The nanobody covered a patch of β-strands and adjoining loops on the SoxZ domain-containing sulphur oxidation protein of Undibacterium, a surface where acidic and neutral polar side chains lie among hydrophobic ones. All structures and outcomes here were computed from predictions of the interface, not measured.

Target sequence: MIAVTFKRQNDYLEMTLSIDNPFRDDSAVQAKSGKVNYRNFVQELSVTCNDRVLLSAQFNPGMASHPNLIFRSKHVLKKDNIKVEWLDNSGKTAIENFPVTI

Starting nanobody: EVQLVESGGGLVQPGGSLTLSCAASGSTSSINWMAWYRQAPGKKRELVAGIYREGIPDYMDSVKGRFTISRDNAKNSVYLQMNSLRAEDTAVYYCAAKALTRSGRFKTYWGQGTLVTVSS

At the outset, the binder's CDR3 lay across the strands bearing target E44, S46, E85 and L87. CDR1 touched target E44 and the turn around S90, while CDR2 reached target Q43, Y38 and P61. Each step mutated the working design, meaning the best nanobody so far, and was compared with it.

The first step, L100I, came out far behind in the prediction. The CDR3 leucine had rested against target S46, and with isoleucine the nanobody could not be placed with confidence. Since the two are isomers, the difficulty probably lay in shape, with isoleucine branching closer to the backbone.

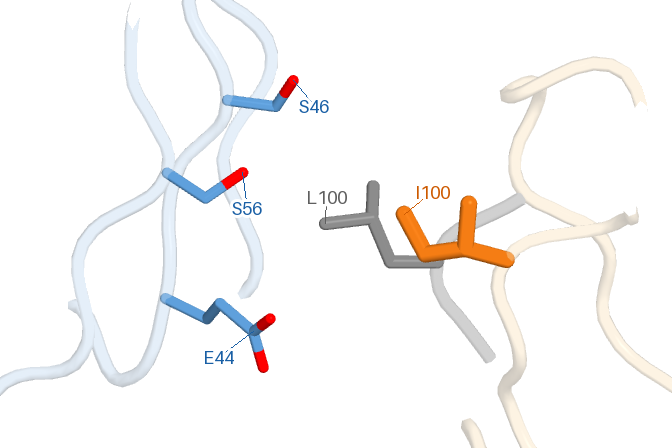
L100I laid onto the earlier pose, with the old side chain gray, the new one orange and target E44, S46 and S56 blue. In every panel, a dashed line is a polar contact in that particular model; only those that persist from model to model count as bonds in the text.

G104T, also in CDR3, fell a long way behind. The glycine backbone had hydrogen-bonded to target S46, whereas the variant had no reliable binding mode. Threonine needs more room and allows fewer backbone conformations, either of which could have spoiled that close approach.

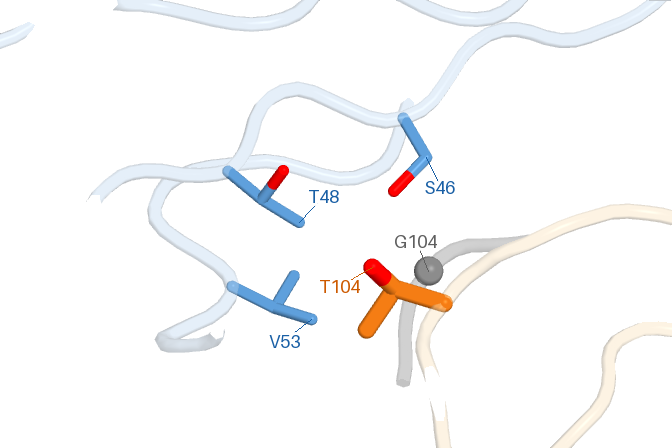
G104T overlaid on the earlier pose, near target S46, T48 and V53.

N32H+K98R left the design far behind in the prediction. Binder N32 had hydrogen-bonded to target E44, and binder K98 had lain against target G91, bonding to its backbone. The pair of larger replacements gave no dependable pose, and this step alone could not separate their effects.

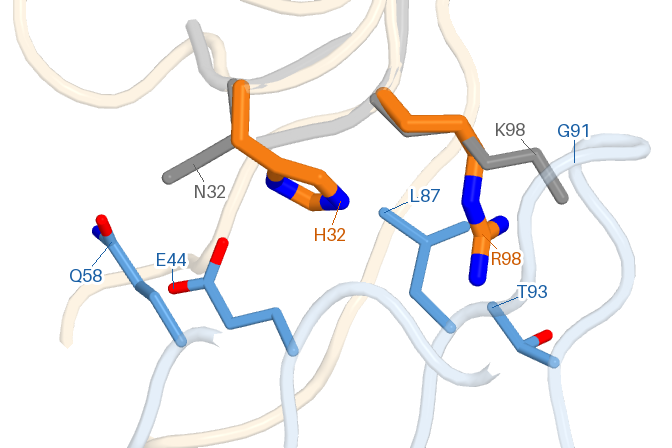
N32H+K98R set on the earlier pose, with target E44, Q58, L87, G91 and T93.

Y52T, in CDR2, came out far ahead and entered the working design. Tyrosine had packed against target Q43 and hydrogen-bonded to E44; threonine gave up that bond and sat against Q43 and N89. Elsewhere, binder W33 gained a hydrogen bond to the target N89 backbone, binder I56 met target F41, and binder K98 met target L87. Removing the ring apparently let the surrounding loops settle more snugly.

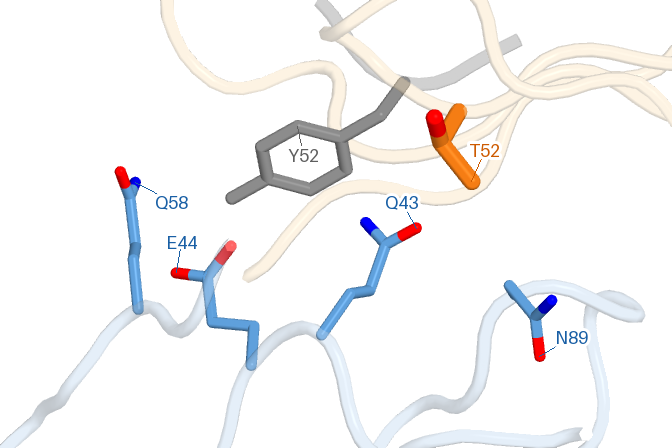
Y52T beside target Q43, E44, Q58 and N89.

With F106H, the nanobody dropped far behind the new working design. This CDR3 phenylalanine had lain among target E44, E85, W86, L87 and T93, its backbone hydrogen-bonded to E85. The variant's placement was uncertain, suggesting that a smaller, more polar ring was a poor substitute on this patch.

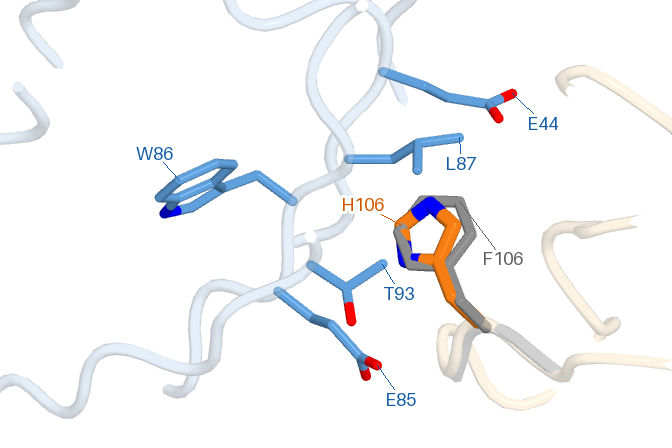
F106H among target E44, E85, W86, L87 and T93.

F106D likewise trailed by a wide margin, with no trustworthy pose. Aspartate removed the ring altogether and would have put a negative charge beside target E44 and E85, so repulsion may have compounded the lost packing.

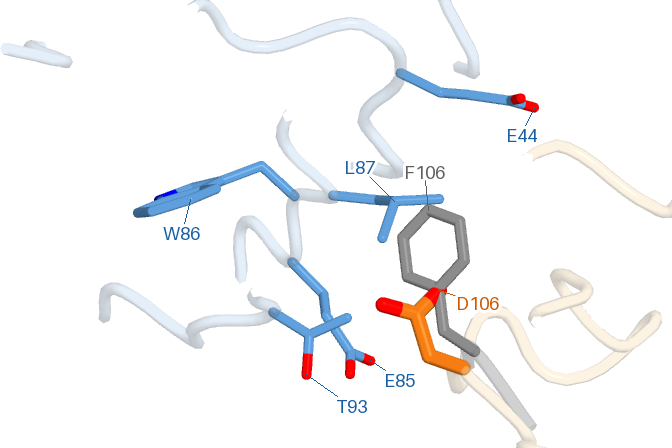
F106D superimposed on the earlier pose, with target E44, E85, W86, L87 and T93.

T52N came out far behind in the prediction. Asparagine kept threonine's contacts with target Q43 and N89 and even added a hydrogen bond to Q43, while binder K98 lost touch with target L87. Those changes hardly explain so large a drop, though threonine's compact, branched shape may simply have fitted better than either asparagine or tyrosine.

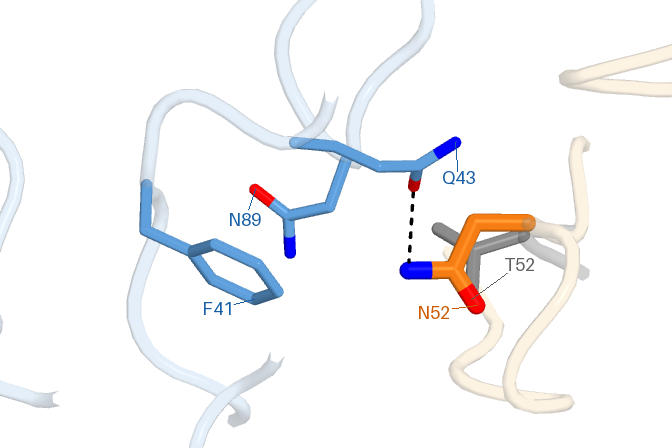
T52N next to target F41, Q43 and N89.

K98F put the design a long way behind. The CDR3 lysine had run along target L87 and G91 and hydrogen-bonded to the G91 backbone. Phenylalanine might seem a natural partner for leucine, but no convincing complex emerged, perhaps because a rigid ring could not follow the path of a slender chain.

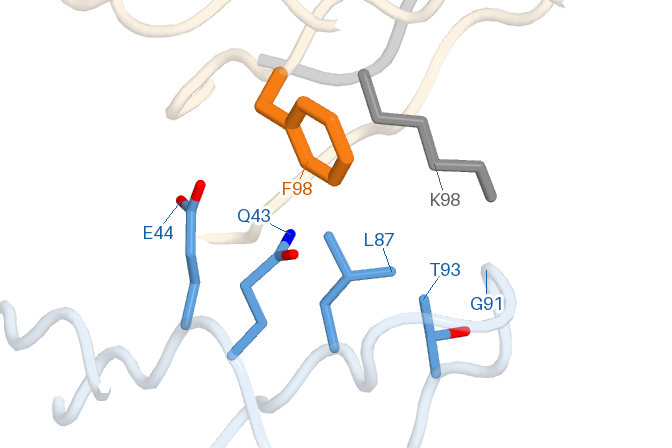
K98F with target Q43, E44, L87, G91 and T93.

K98R, now on its own, also finished far behind. Arginine preserved the positive charge, yet lysine's contacts with target L87 and G91 gave way to an uncertain pose. Charge was evidently not enough, and the broad guanidinium group may have been too bulky here.

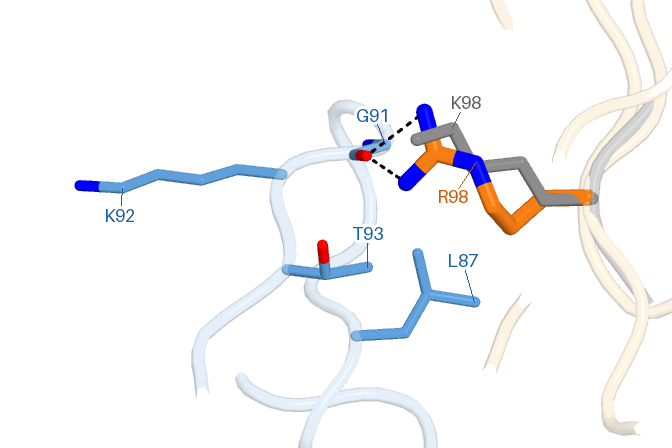
K98R near target L87, G91, K92 and T93.

For W33Y, in CDR1, the prediction placed the variant far behind. Tryptophan had covered target S90 and G91 and hydrogen-bonded to the N89 backbone, whereas tyrosine left the nanobody without a reliable placement. A phenol probably could not reproduce the indole's combination of broad surface and hydrogen-bond geometry.

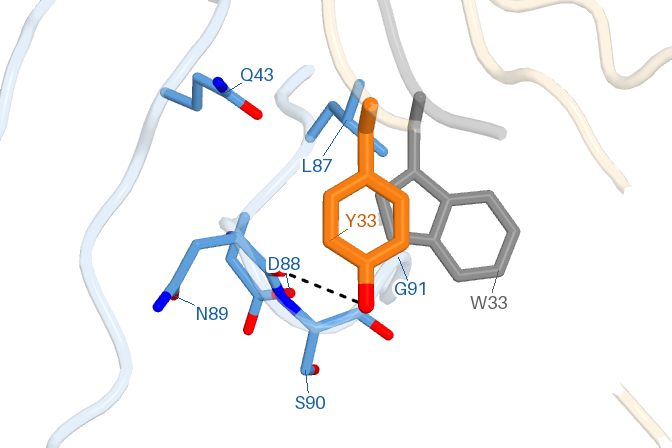
W33Y beside target Q43, L87, D88, N89, S90 and G91.

N32S came out ahead and was carried forward with Y52T. Like asparagine, serine hydrogen-bonded to target E44 and, through its backbone, to Q43. It shed a contact with target L87, while binder R53 gained one with target Q58. The shorter side chain seemed to do the same polar job in less space.

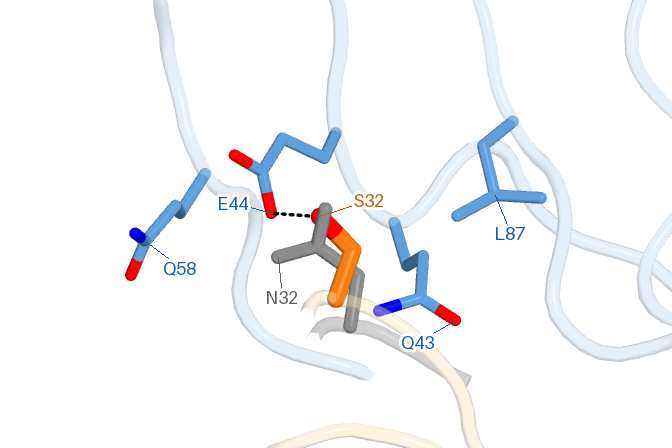
N32S with target Q43, E44, Q58 and L87.

K98Q ended about level with the working design and was not kept. Lysine by now lay against target L87 and G91 without its earlier hydrogen bond; glutamine matched that packing and restored the bond to the G91 backbone. Set beside the phenylalanine and arginine results, this suggested that a flexible chain with a modest tip mattered more than charge.

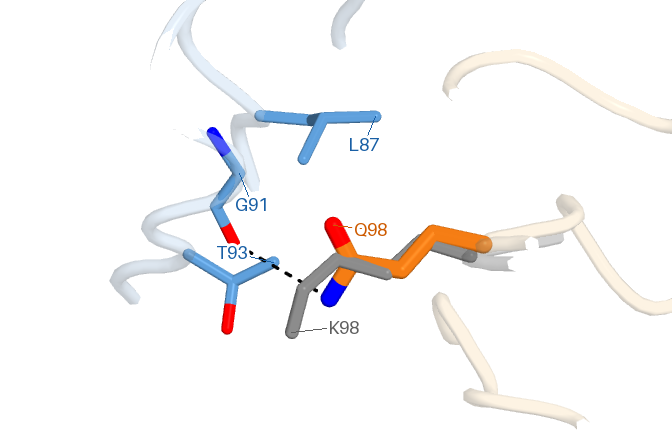
K98Q against target L87, G91 and T93.

S32G sent the design far behind in the prediction. Serine's hydrogen bonds to target Q43 and E44 disappeared, and glycine only grazed those residues. Even the backbone bond was lost, so the serine side chain may have helped hold this part of CDR1 in position.

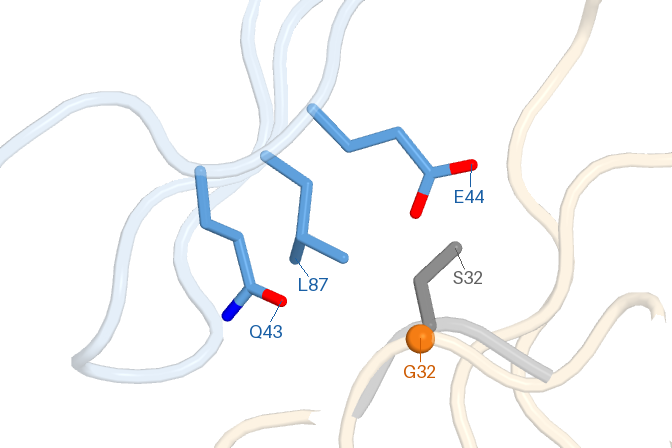
S32G near target Q43, E44 and L87.

F106S landed far behind as well. Phenylalanine's footprint now included target L45 alongside E44, E85, W86, L87 and T93, and with serine there was no credible pose. Because serine is uncharged, loss of the large hydrophobic ring looked like the problem common to the replacements here.

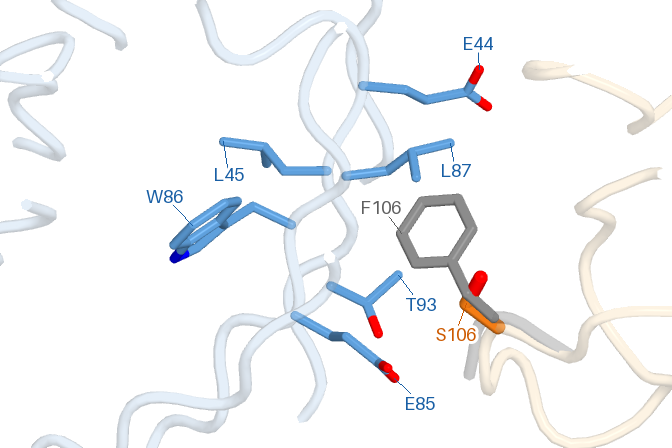
F106S laid onto the earlier pose, among target E44, L45, E85, W86, L87 and T93.

S32G+G104N came out behind by a large margin. Binder G32 again made only glancing contact. Binder N104 hydrogen-bonded to target S46, as the glycine backbone had, and reached target T48 and V53, but binder L100 lost its packing against S46. Since S32G alone had already been very costly, the effect of G104N remained unclear.

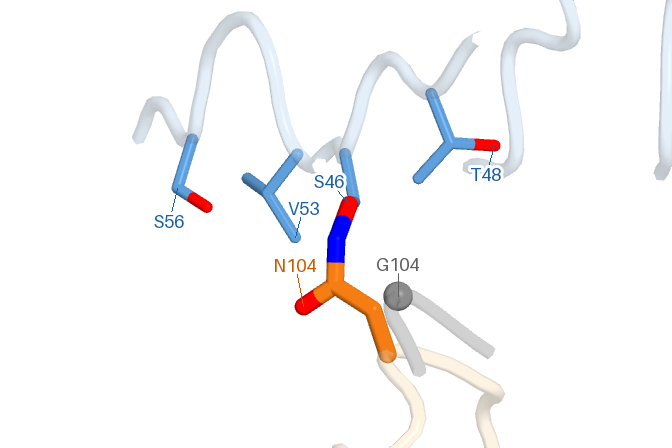
G104N with target S46, T48, V53 and S56.

I56V+D58T moved the nanobody ahead in the prediction, and both CDR2 mutations joined the working design. Isoleucine at this stage had touched only target P61, whereas valine nestled against Y38, F41 and P61. Aspartate had merely brushed target S90; threonine packed against it and hydrogen-bonded to the N89 backbone. Binder W33 also gained packing with target Q43 and N89. The fit against the target's loops appeared closer, although neither mutation could be credited separately.

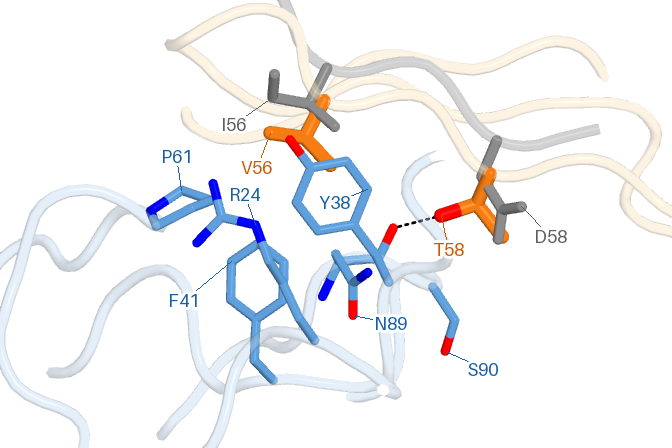
I56V+D58T with target R24, Y38, F41, P61, N89 and S90.

E54G left the prediction essentially unchanged, so the working design kept its glutamate. That CDR2 side chain had leaned on target N60, which glycine scarcely reached, and binder W33 lost its packing against target N89. These contacts apparently contributed little on balance.

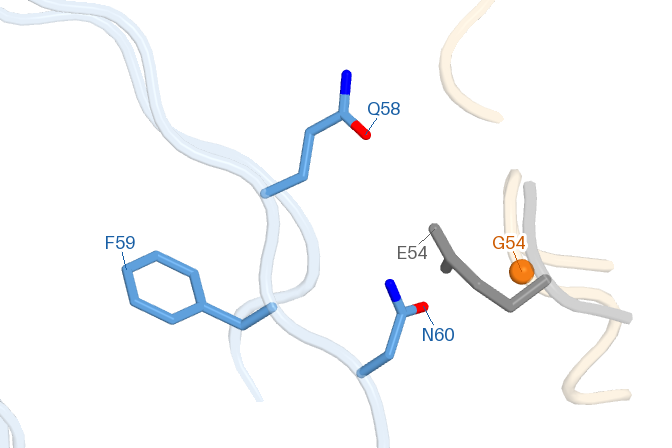
E54G beside target Q58, F59 and N60.

S32I+W33Q came out far behind. Serine had hydrogen-bonded to target Q43 and E44, and tryptophan had spanned Q43 and the turn from N89 to G91, but the variant could not be positioned reliably. Losing the small hydroxyl, the broad ring or both could have been responsible.

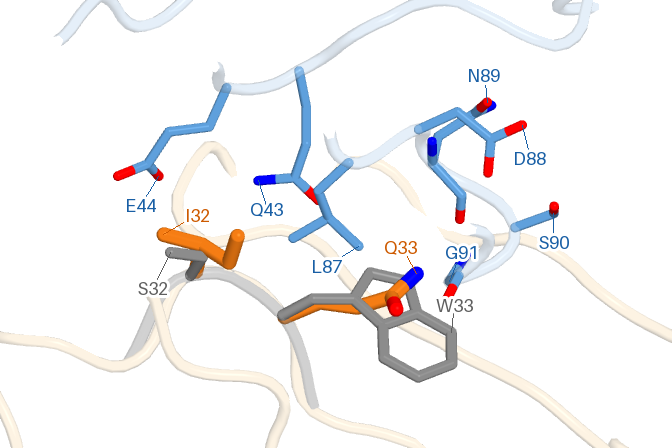
S32I+W33Q overlaid on the earlier pose, with target Q43, E44, L87, D88, N89, S90 and G91.

The best design overall carried N32S+Y52T+I56V+D58T. It came out far ahead of the starting nanobody, and its interface was predicted with confidence.

Final nanobody: EVQLVESGGGLVQPGGSLTLSCAASGSTSSISWMAWYRQAPGKKRELVAGITREGVPTYMDSVKGRFTISRDNAKNSVYLQMNSLRAEDTAVYYCAAKALTRSGRFKTYWGQGTLVTVSS

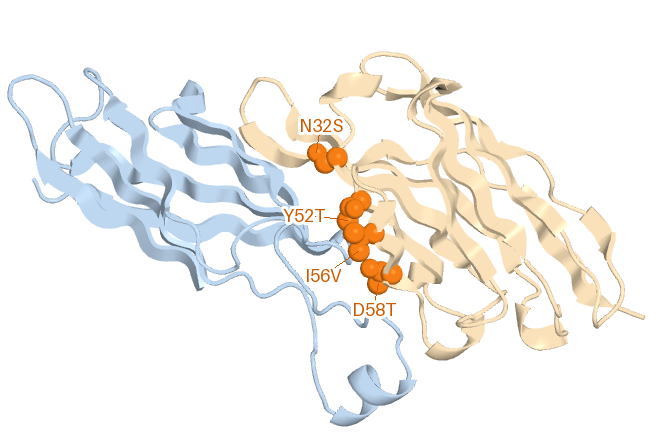
The whole final complex, with the target pale blue, the binder pale orange and the side chains that differ from the start as orange spheres.

On this target, the predictions favored a binder anchored by large aromatic side chains: phenylalanine at 106, lying across the strands around target E44, E85 and L87, and tryptophan at 33, covering the target turn from N89 to G91. Nearby they favored small polar residues, with serine at binder position 32 bonding to target Q43 and E44, and threonine at binder position 52 fitting against target Q43 and N89. Valine at 56 and threonine at 58 were favored as a pair, the former on the hydrophobic group of target Y38, F41 and P61, the latter at target N89 and S90.

In the rest of CDR3, the predictions accepted lysine or glutamine at 98 along target L87 and G91, and supported keeping leucine at 100 and glycine at 104 beside target S46. Binder position 54, in CDR2, could do without its side chain. The changes to avoid in the binder were smaller or more polar residues at 106, tyrosine at 33, bulky ends at 98, β-branching at 100 or 104, glycine at 32, and tyrosine or asparagine at 52. Throughout, the fit of a side chain seemed a better guide to predicted binding than chemical resemblance or an added hydrogen bond.